# Designing a minibinder against a Streptomyces acetyltransferase

The target was a GNAT family acetyltransferase from an unclassified Streptomyces, possibly a single domain of the protein.

Target sequence: MAASAQRRGIGRSLTTALIDDARAAGIEVLTLDARGDNTHALALYRSLGFVEYGRLPDFVAVGERRYDKVFYMVDFRRQG

Starting binder sequence: LPNKKTKTLTFDELIEMLDTDNITFLDSYPKPDGKLYIFFDSKKKEYIDVFVTNDGKIEVVTEPA

In silico complex, binder last:
Amino acid sequence: MAASAQRRGIGRSLTTALIDDARAAGIEVLTLDARGDNTHALALYRSLGFVEYGRLPDFVAVGERRYDKVFYMVDFRRQG
Amino acid sequence: LPNKKTKTLTFDELIEMLDTDNITFLDSYPKPDGKLYIFFDSKKKEYIDVFVTNDGKIEVVTEPA
Repeated sequence: MAASAQRRGIGRSLTTALIDDARAAGIEVLTLDARGDNTHALALYRSLGFVEYGRLPDFVAVGERRYDKVFYMVDFRRQG
Repeated sequence: LPNKKTKTLTFDELIEMLDTDNITFLDSYPKPDGKLYIFFDSKKKEYIDVFVTNDGKIEVVTEPA
């Protein structure tokens, strides 16, 4: 029970740490990609300041199903 | 010991894995072309390498322990 509650924050904590490290290292734009059906991960990215900058419709095939491939970025030059 | 192959993951696949109790952070290392973060999956007995390149790309690879 306690481990599952702690588990819910690990993805946010890792993503935040990677953003902070990237900014401190002088990276100007941090990018990542995802499947468009992973609504949980996409919501996490948006809550951390990422914006979608590209989408390939039906690009990913998994068996009979097709999913979008989406591209997210955060541009540290536009954060004042 | 049986040989396991390395696999690439997307970042969202890593996020789903990190919602489990099996993943721990081990260490991070600076590299000439980026920074490497190493995690361990205690269930699968695999290392998870997260590499952030200097041009801002995140790459995720798993490899057997």

Nothing here was measured: all structures and effects on binding are computed predictions.

## Step 1

Thr20Ser left predicted binding essentially unchanged, and the starting design remained the baseline. In a binder loop, threonine had only grazed the target's Arg7 and Ile10, and serine made no lasting contact. The missing methyl group apparently contributed little.

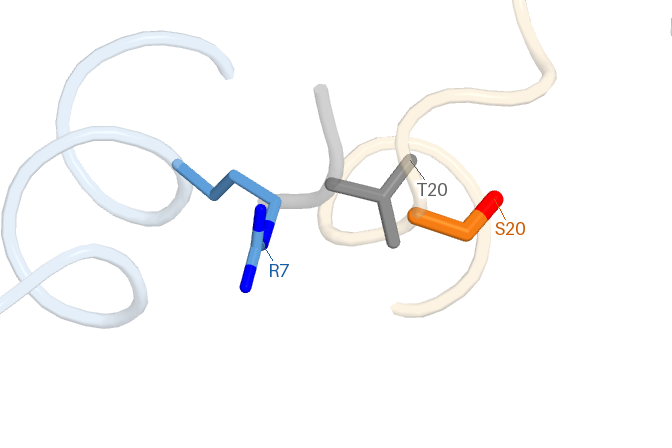
Thr20Ser beside target Arg7, with the old side chain in gray, the new one in orange and target residues in blue. These views use one predicted model apiece and draw its polar contacts as dashes; the description keeps to bonds found in a majority of the models.

## Step 2

Asp12Trp + Thr20Glu was predicted to impair binding severely, leaving no reliable docking arrangement. Asp12, in the binder's first helix, had packed against the target's Ala34 and Asn38 and hydrogen-bonded to Asn38 and Tyr45. A bulky indole probably suited this polar site poorly, although the charge added at position 20 may also have mattered.

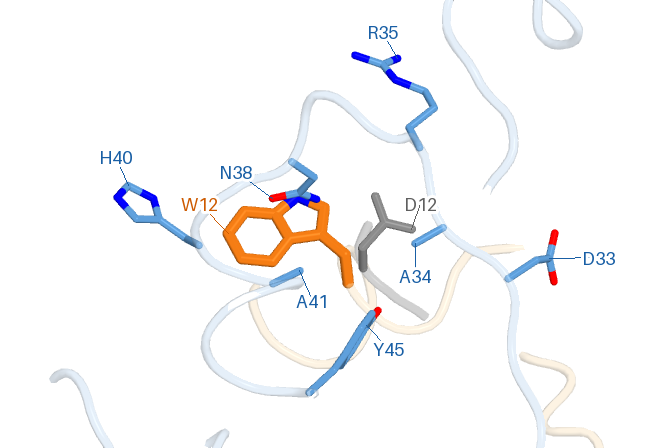
Asp12Trp near target Ala34, Asn38 and Tyr45.

## Step 3

Glu16Asp + Thr20Ser + Tyr29Ile + Phe39Leu came out ahead in the prediction and became the baseline. In the binder helix, the shorter Asp16 preserved the hydrogen bond to target Asn38. Ser20 made no persistent contact, nor did either residue at position 29 in the first strand. In the second strand, Leu39 only brushed target Leu14, where phenylalanine had packed. These contacts did not explain the gain.

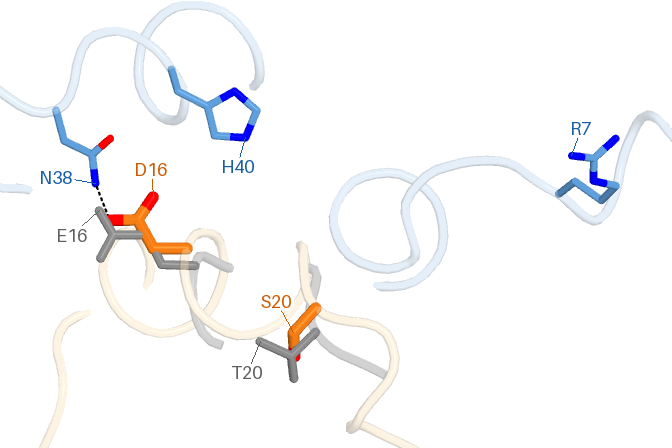
Glu16Asp and Thr20Ser with target Arg7, Asn38 and His40.

## Step 4

With Ile15Val + Asp19Glu + Lys35Glu + Val52Ala, predicted binding was much weaker, and the binder could not be placed reliably. In the baseline, helical Ile15 lay against target Gly11 and Leu44, Asp19 grazed target His40, and third-strand Val52 packed on target Leu18. Second-strand Lys35 formed a salt bridge with target Asp21. Reversing that charge and shrinking two hydrophobic side chains were all plausible causes.

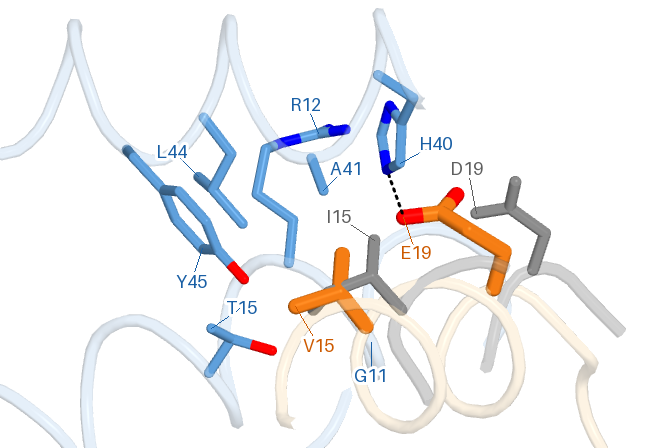
Ile15Val and Asp19Glu near target Gly11, His40 and Leu44.

## Step 5

Glu13Ala + Ile15Leu + Leu18Phe + Ile58Leu was predicted to destabilize the complex greatly, and no dependable pose emerged. Binder Glu13 had no regular partner, but Ile15 had covered target Gly11 and Leu44. The binder's helical Leu18 had met target Ile10, Gly11 and Leu14, and its fourth-strand Ile58 had met target Leu30 and Leu32. All three packing positions stayed hydrophobic, suggesting that shape mattered somewhere among them.

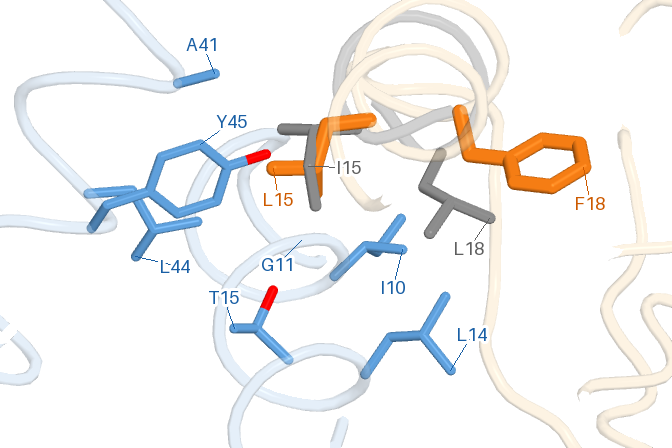
Ile15Leu and Leu18Phe by target Ile10, Gly11, Leu14 and Leu44.

## Step 6

Phe11Tyr + Asp12Gln + Val50Tyr + Gly56Val fell far behind in the prediction, with no trustworthy placement. The binder's helical Phe11 had nestled among target Thr15, Leu18, Leu32 and Tyr45, while Asp12 hydrogen-bonded to target Arg35, Asn38 and Tyr45. Fourth-strand Gly56 had paired with the backbone of target Thr31, and third-strand Val50 had just reached target Leu18. Every edit added bulk, so crowding was possible at several sites.

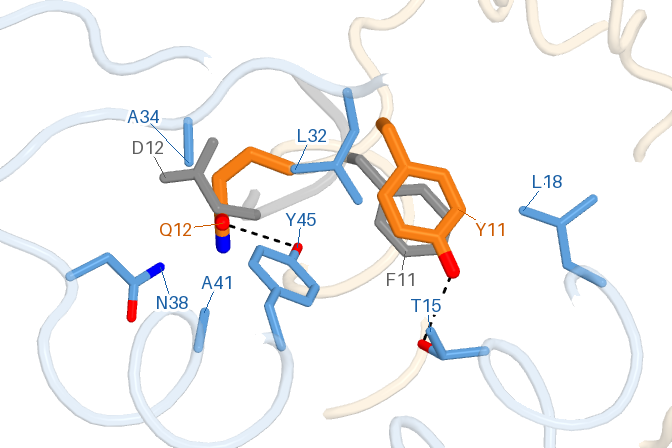
Asp12Gln and Phe11Tyr among target Leu18, Leu32, Asn38 and Tyr45.

## Step 7

Phe11Ser made the modelled interaction much weaker, and the binder no longer had a well-defined position. A small hydroxyl-bearing side chain replaced the ring that had contacted target Thr15, Leu18, Leu32 and Tyr45. This lone edit suggested that Phe11 was a hydrophobic anchor linking the target's helices and strand.

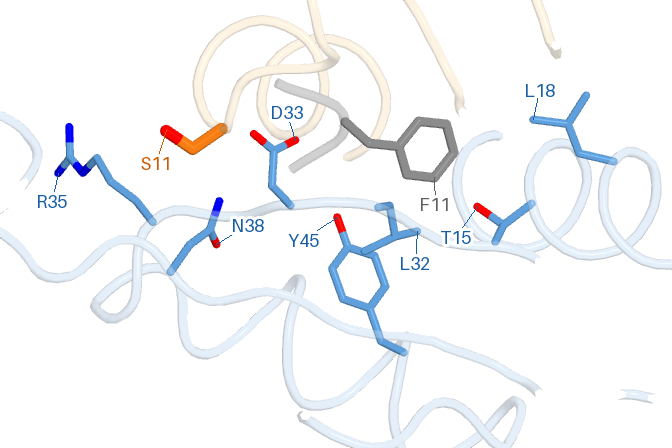
Phe11Ser overlaid on the baseline pose, with target Thr15, Leu18, Leu32 and Tyr45.

## Step 8

Tyr37Phe was predicted to impair binding sharply. Tyrosine, on the binder's second strand, had packed on target Leu18 and hydrogen-bonded to target Asp21. Phenylalanine packed on target Leu14 instead. Binder Gly56 also lost its hydrogen bonds to target Thr31, and Ile58 lost contact with target Leu30. The hydroxyl thus seemed to help align the wider interface.

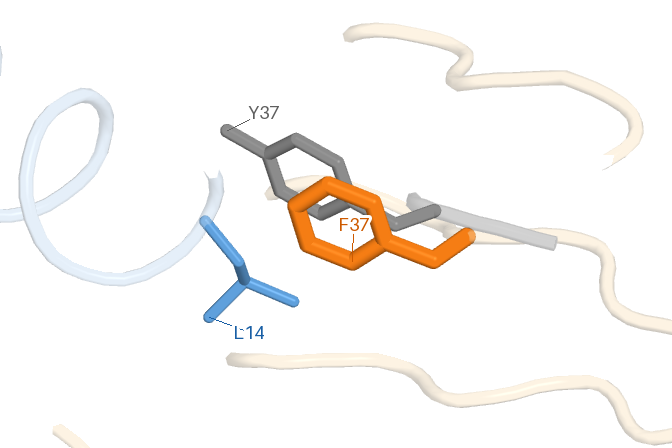
Tyr37Phe beside target Leu14, with the old binder superimposed on the new pose.

## Step 9

After Gly56Trp, predicted binding was far weaker and the docking uncertain. The binder's glycine had hydrogen-bonded through its backbone to Thr31 in a target strand. Such pairing requires close approach, which a large side chain could obstruct, either by clashing or by restricting the backbone's conformation.

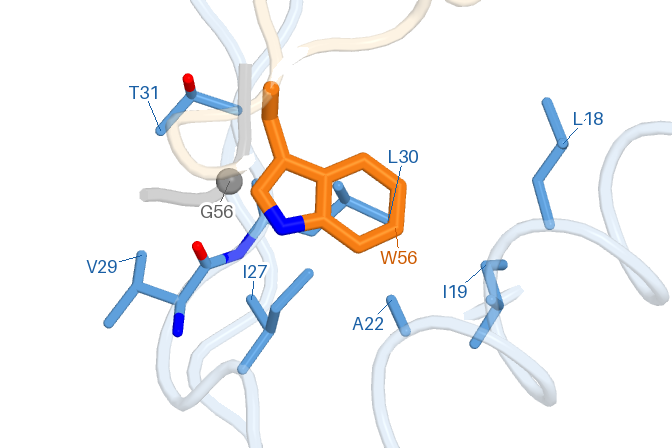
Gly56Trp overlaid on the baseline pose, near target Val29, Leu30 and Thr31.

## Step 10

Thr10Ser + Asp55Glu was predicted to stabilize the complex, and both binder loop edits entered the baseline. Threonine had packed on target Asp33, which serine only skimmed, while binder Phe11 gained a backbone hydrogen bond to that residue. Asp55 had grazed target Val29, and the longer glutamate also reached Ile27. The new hydrogen bond may have helped, but neither edit was tested alone.

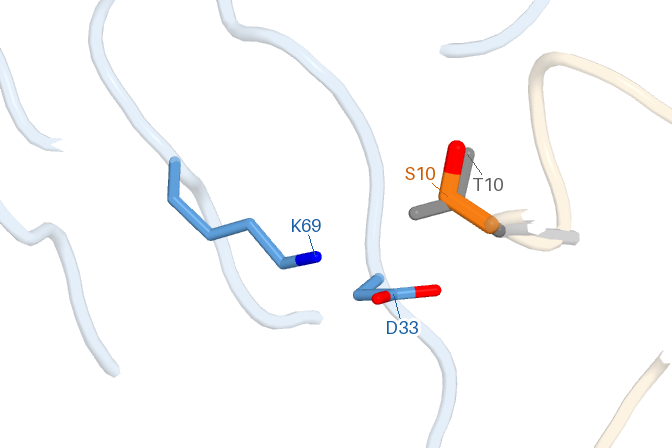
Thr10Ser near target Asp33 and Lys69.

## Step 11

Ser10Asn was predicted to improve binding and was carried forward. Serine's light contact with target Asp33 disappeared, and asparagine found no stable partner. Binder Phe11 lost its hydrogen bond to Asp33 but gained packing on target Leu14, which binder Leu18 gave up. The benefit may have been indirect, since these exchanges offered no clear explanation.

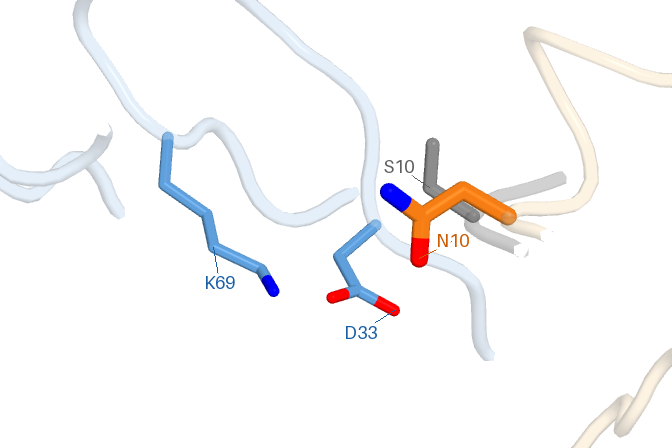
Ser10Asn with target Asp33 and Lys69.

## Step 12

Asp12Tyr + Tyr37His came out well behind in the prediction. Binder Tyr12 packed on target Ala34, Arg35 and Asn38 and kept the backbone hydrogen bond to Tyr45, but lost those to Arg35 and Asn38. His37 retained neither tyrosine's packing on target Leu14 and Leu18 nor its bond to Asp21. The binder's Lys35 salt bridge also broke. Fresh contacts elsewhere, including binder Phe25 on target Ile10, apparently could not compensate.

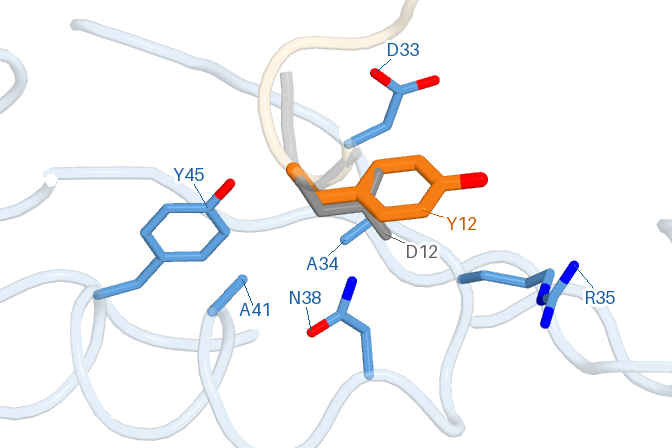
Asp12Tyr among target Ala34, Arg35, Asn38 and Tyr45.

## Step 13

With Phe11Ile + Glu13Asp + Ile23Gly + Lys35Phe, the modelled interaction became far weaker and no credible pose remained. Binder Glu13 and first-strand Ile23 had only brushed target Asn38 and Ile10, respectively. Likelier causes were the loss of Phe11's broad aromatic surface and of the Lys35 charge facing target Asp21, though glycine could also have loosened the binder's strand.

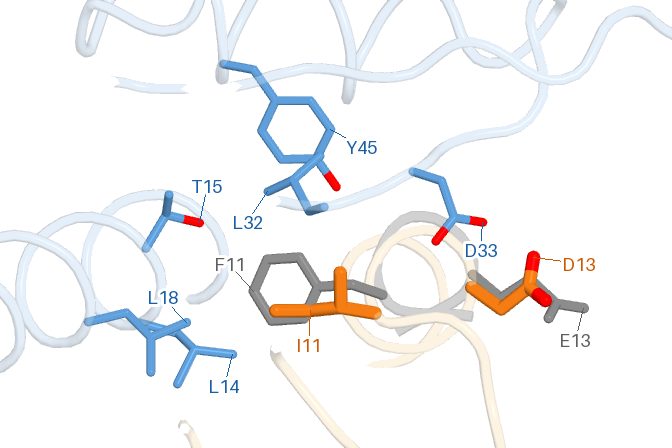
Phe11Ile and Glu13Asp near target Leu14, Leu18, Leu32 and Tyr45.

## Step 14

Asp12Glu + Asp16Asn + Leu18Ser + Lys57Tyr was predicted to destabilize the complex heavily, leaving its geometry unresolved. Both binder aspartates had hydrogen-bonded to target Asn38, Leu18 had covered target Ile10 and Gly11, and fourth-strand Lys57 had grazed target Thr31. Polar contacts and hydrophobic packing were altered together, so their effects could not be separated.

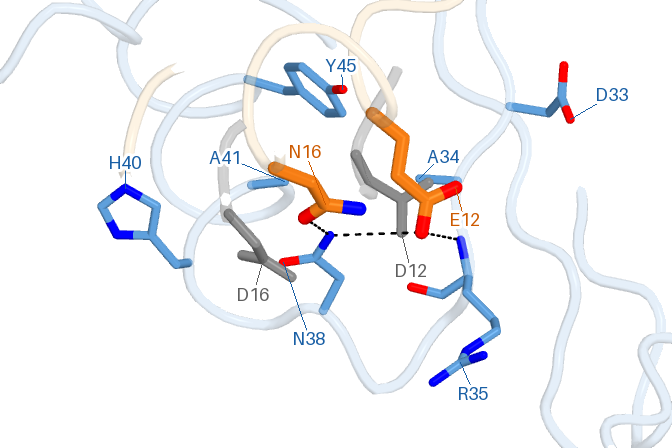
Asp12Glu and Asp16Asn near target Arg35, Asn38 and Tyr45.

## Step 15

Asp12Glu alone made predicted binding much weaker, again without a reliable pose. The charge was conserved and the side chain grew by just one methylene. Aspartate's hydrogen bonds to target Asn38 and the Arg35 backbone therefore appeared to depend on precise reach. This edit could by itself have accounted for the previous step's result.

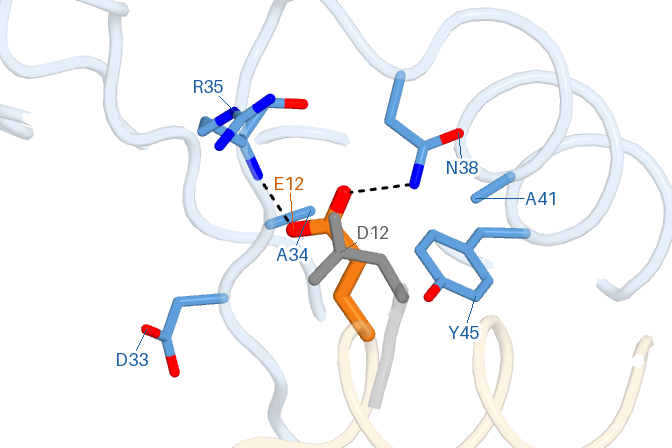
Asp12Glu beside target Ala34, Arg35, Asn38 and Tyr45.

## Step 16

Asp12Ser + Ile58Phe finished far behind in the prediction, with no convincing binding mode. Serine lacked the carboxylate that had served the site around target Arg35 and Asn38. Phenylalanine put a rigid ring where isoleucine had fitted against target Leu18, Leu30 and Leu32. Either edit could have been responsible.

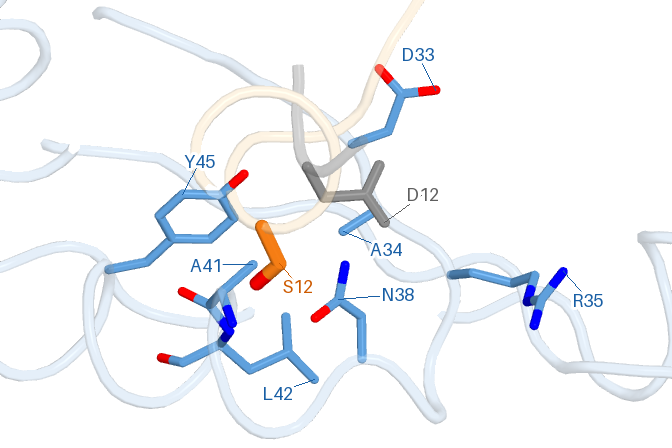
Asp12Ser overlaid on the baseline pose, with target Arg35, Asn38 and Tyr45.

## Step 17

Ile23Met + Ile58Trp was predicted to impair binding greatly, and the pose shifted. Binder position 23 traded a light contact with target Ile10 for one with Arg7. Trp58 merely skimmed target Ile27, Val29 and Leu30, abandoning isoleucine's packing on Leu18, Leu30 and Leu32. Binder Asn10 gained hydrogen bonds to target Asp33, but Asp19 lost its bond to target His40, and Tyr37 left target Leu18. The indole was probably too large, though its effect was not isolated.

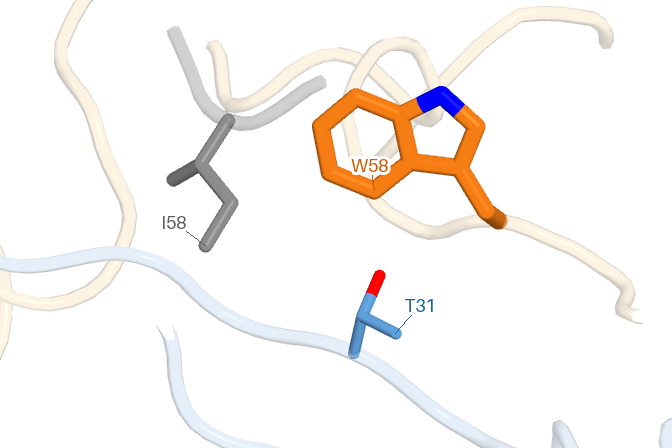
Ile58Trp near target Thr31, with the old binder superimposed on the new pose.

## What this target wants from a binder

The best design was the baseline from step 11, which came out far ahead of the start in the prediction and had a confidently modelled interface. Its net edits were Thr10Asn + Glu16Asp + Thr20Ser + Tyr29Ile + Asp55Glu + Phe39Leu.

Final binder sequence: LPNKKTKTLNFDELIDMLDSDNITFLDSIPKPDGKLYILFDSKKKEYIDVFVTNEGKIEVVTEPA

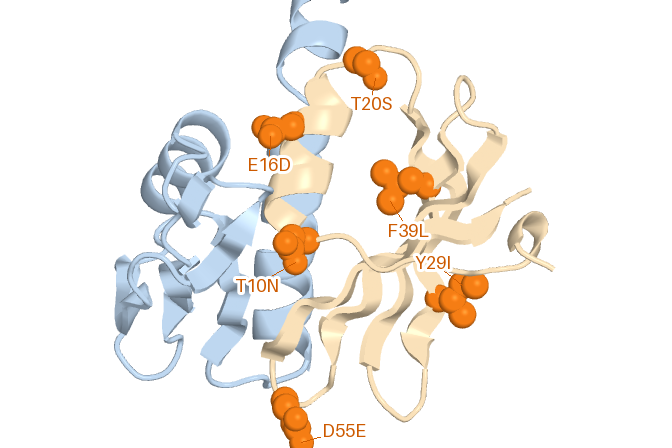
The whole final complex, with the target in pale blue, the binder in pale orange and side chains differing from the start as orange spheres.

Single edits gave the clearest evidence, and the predictions favored keeping four binder residues. Phe11 supplied a large hydrophobic ring against target Leu14, Thr15, Leu18, Leu32 and Tyr45. Asp12 supplied a short carboxylate beside target Arg35 and Asn38. Tyr37 combined a packing ring with a hydroxyl for target Asp21, and Gly56 allowed close backbone pairing with target Thr31.

Support for the surrounding residues came from contacts and combined edits, and was less certain. The models favored aliphatic side chains at binder Ile15, Leu18, Val52 and Ile58, a positive Lys35 opposite target Asp21, and Asp16 and Asp19 as hydrogen-bond partners for target Asn38 and His40.

The predictions disfavored a small polar residue at binder position 11, a longer acid at 12, loss of the hydroxyl at 37, and bulk at 56 and probably 58. Gains came from edits around these anchors, mostly modest changes at the rim of the interface.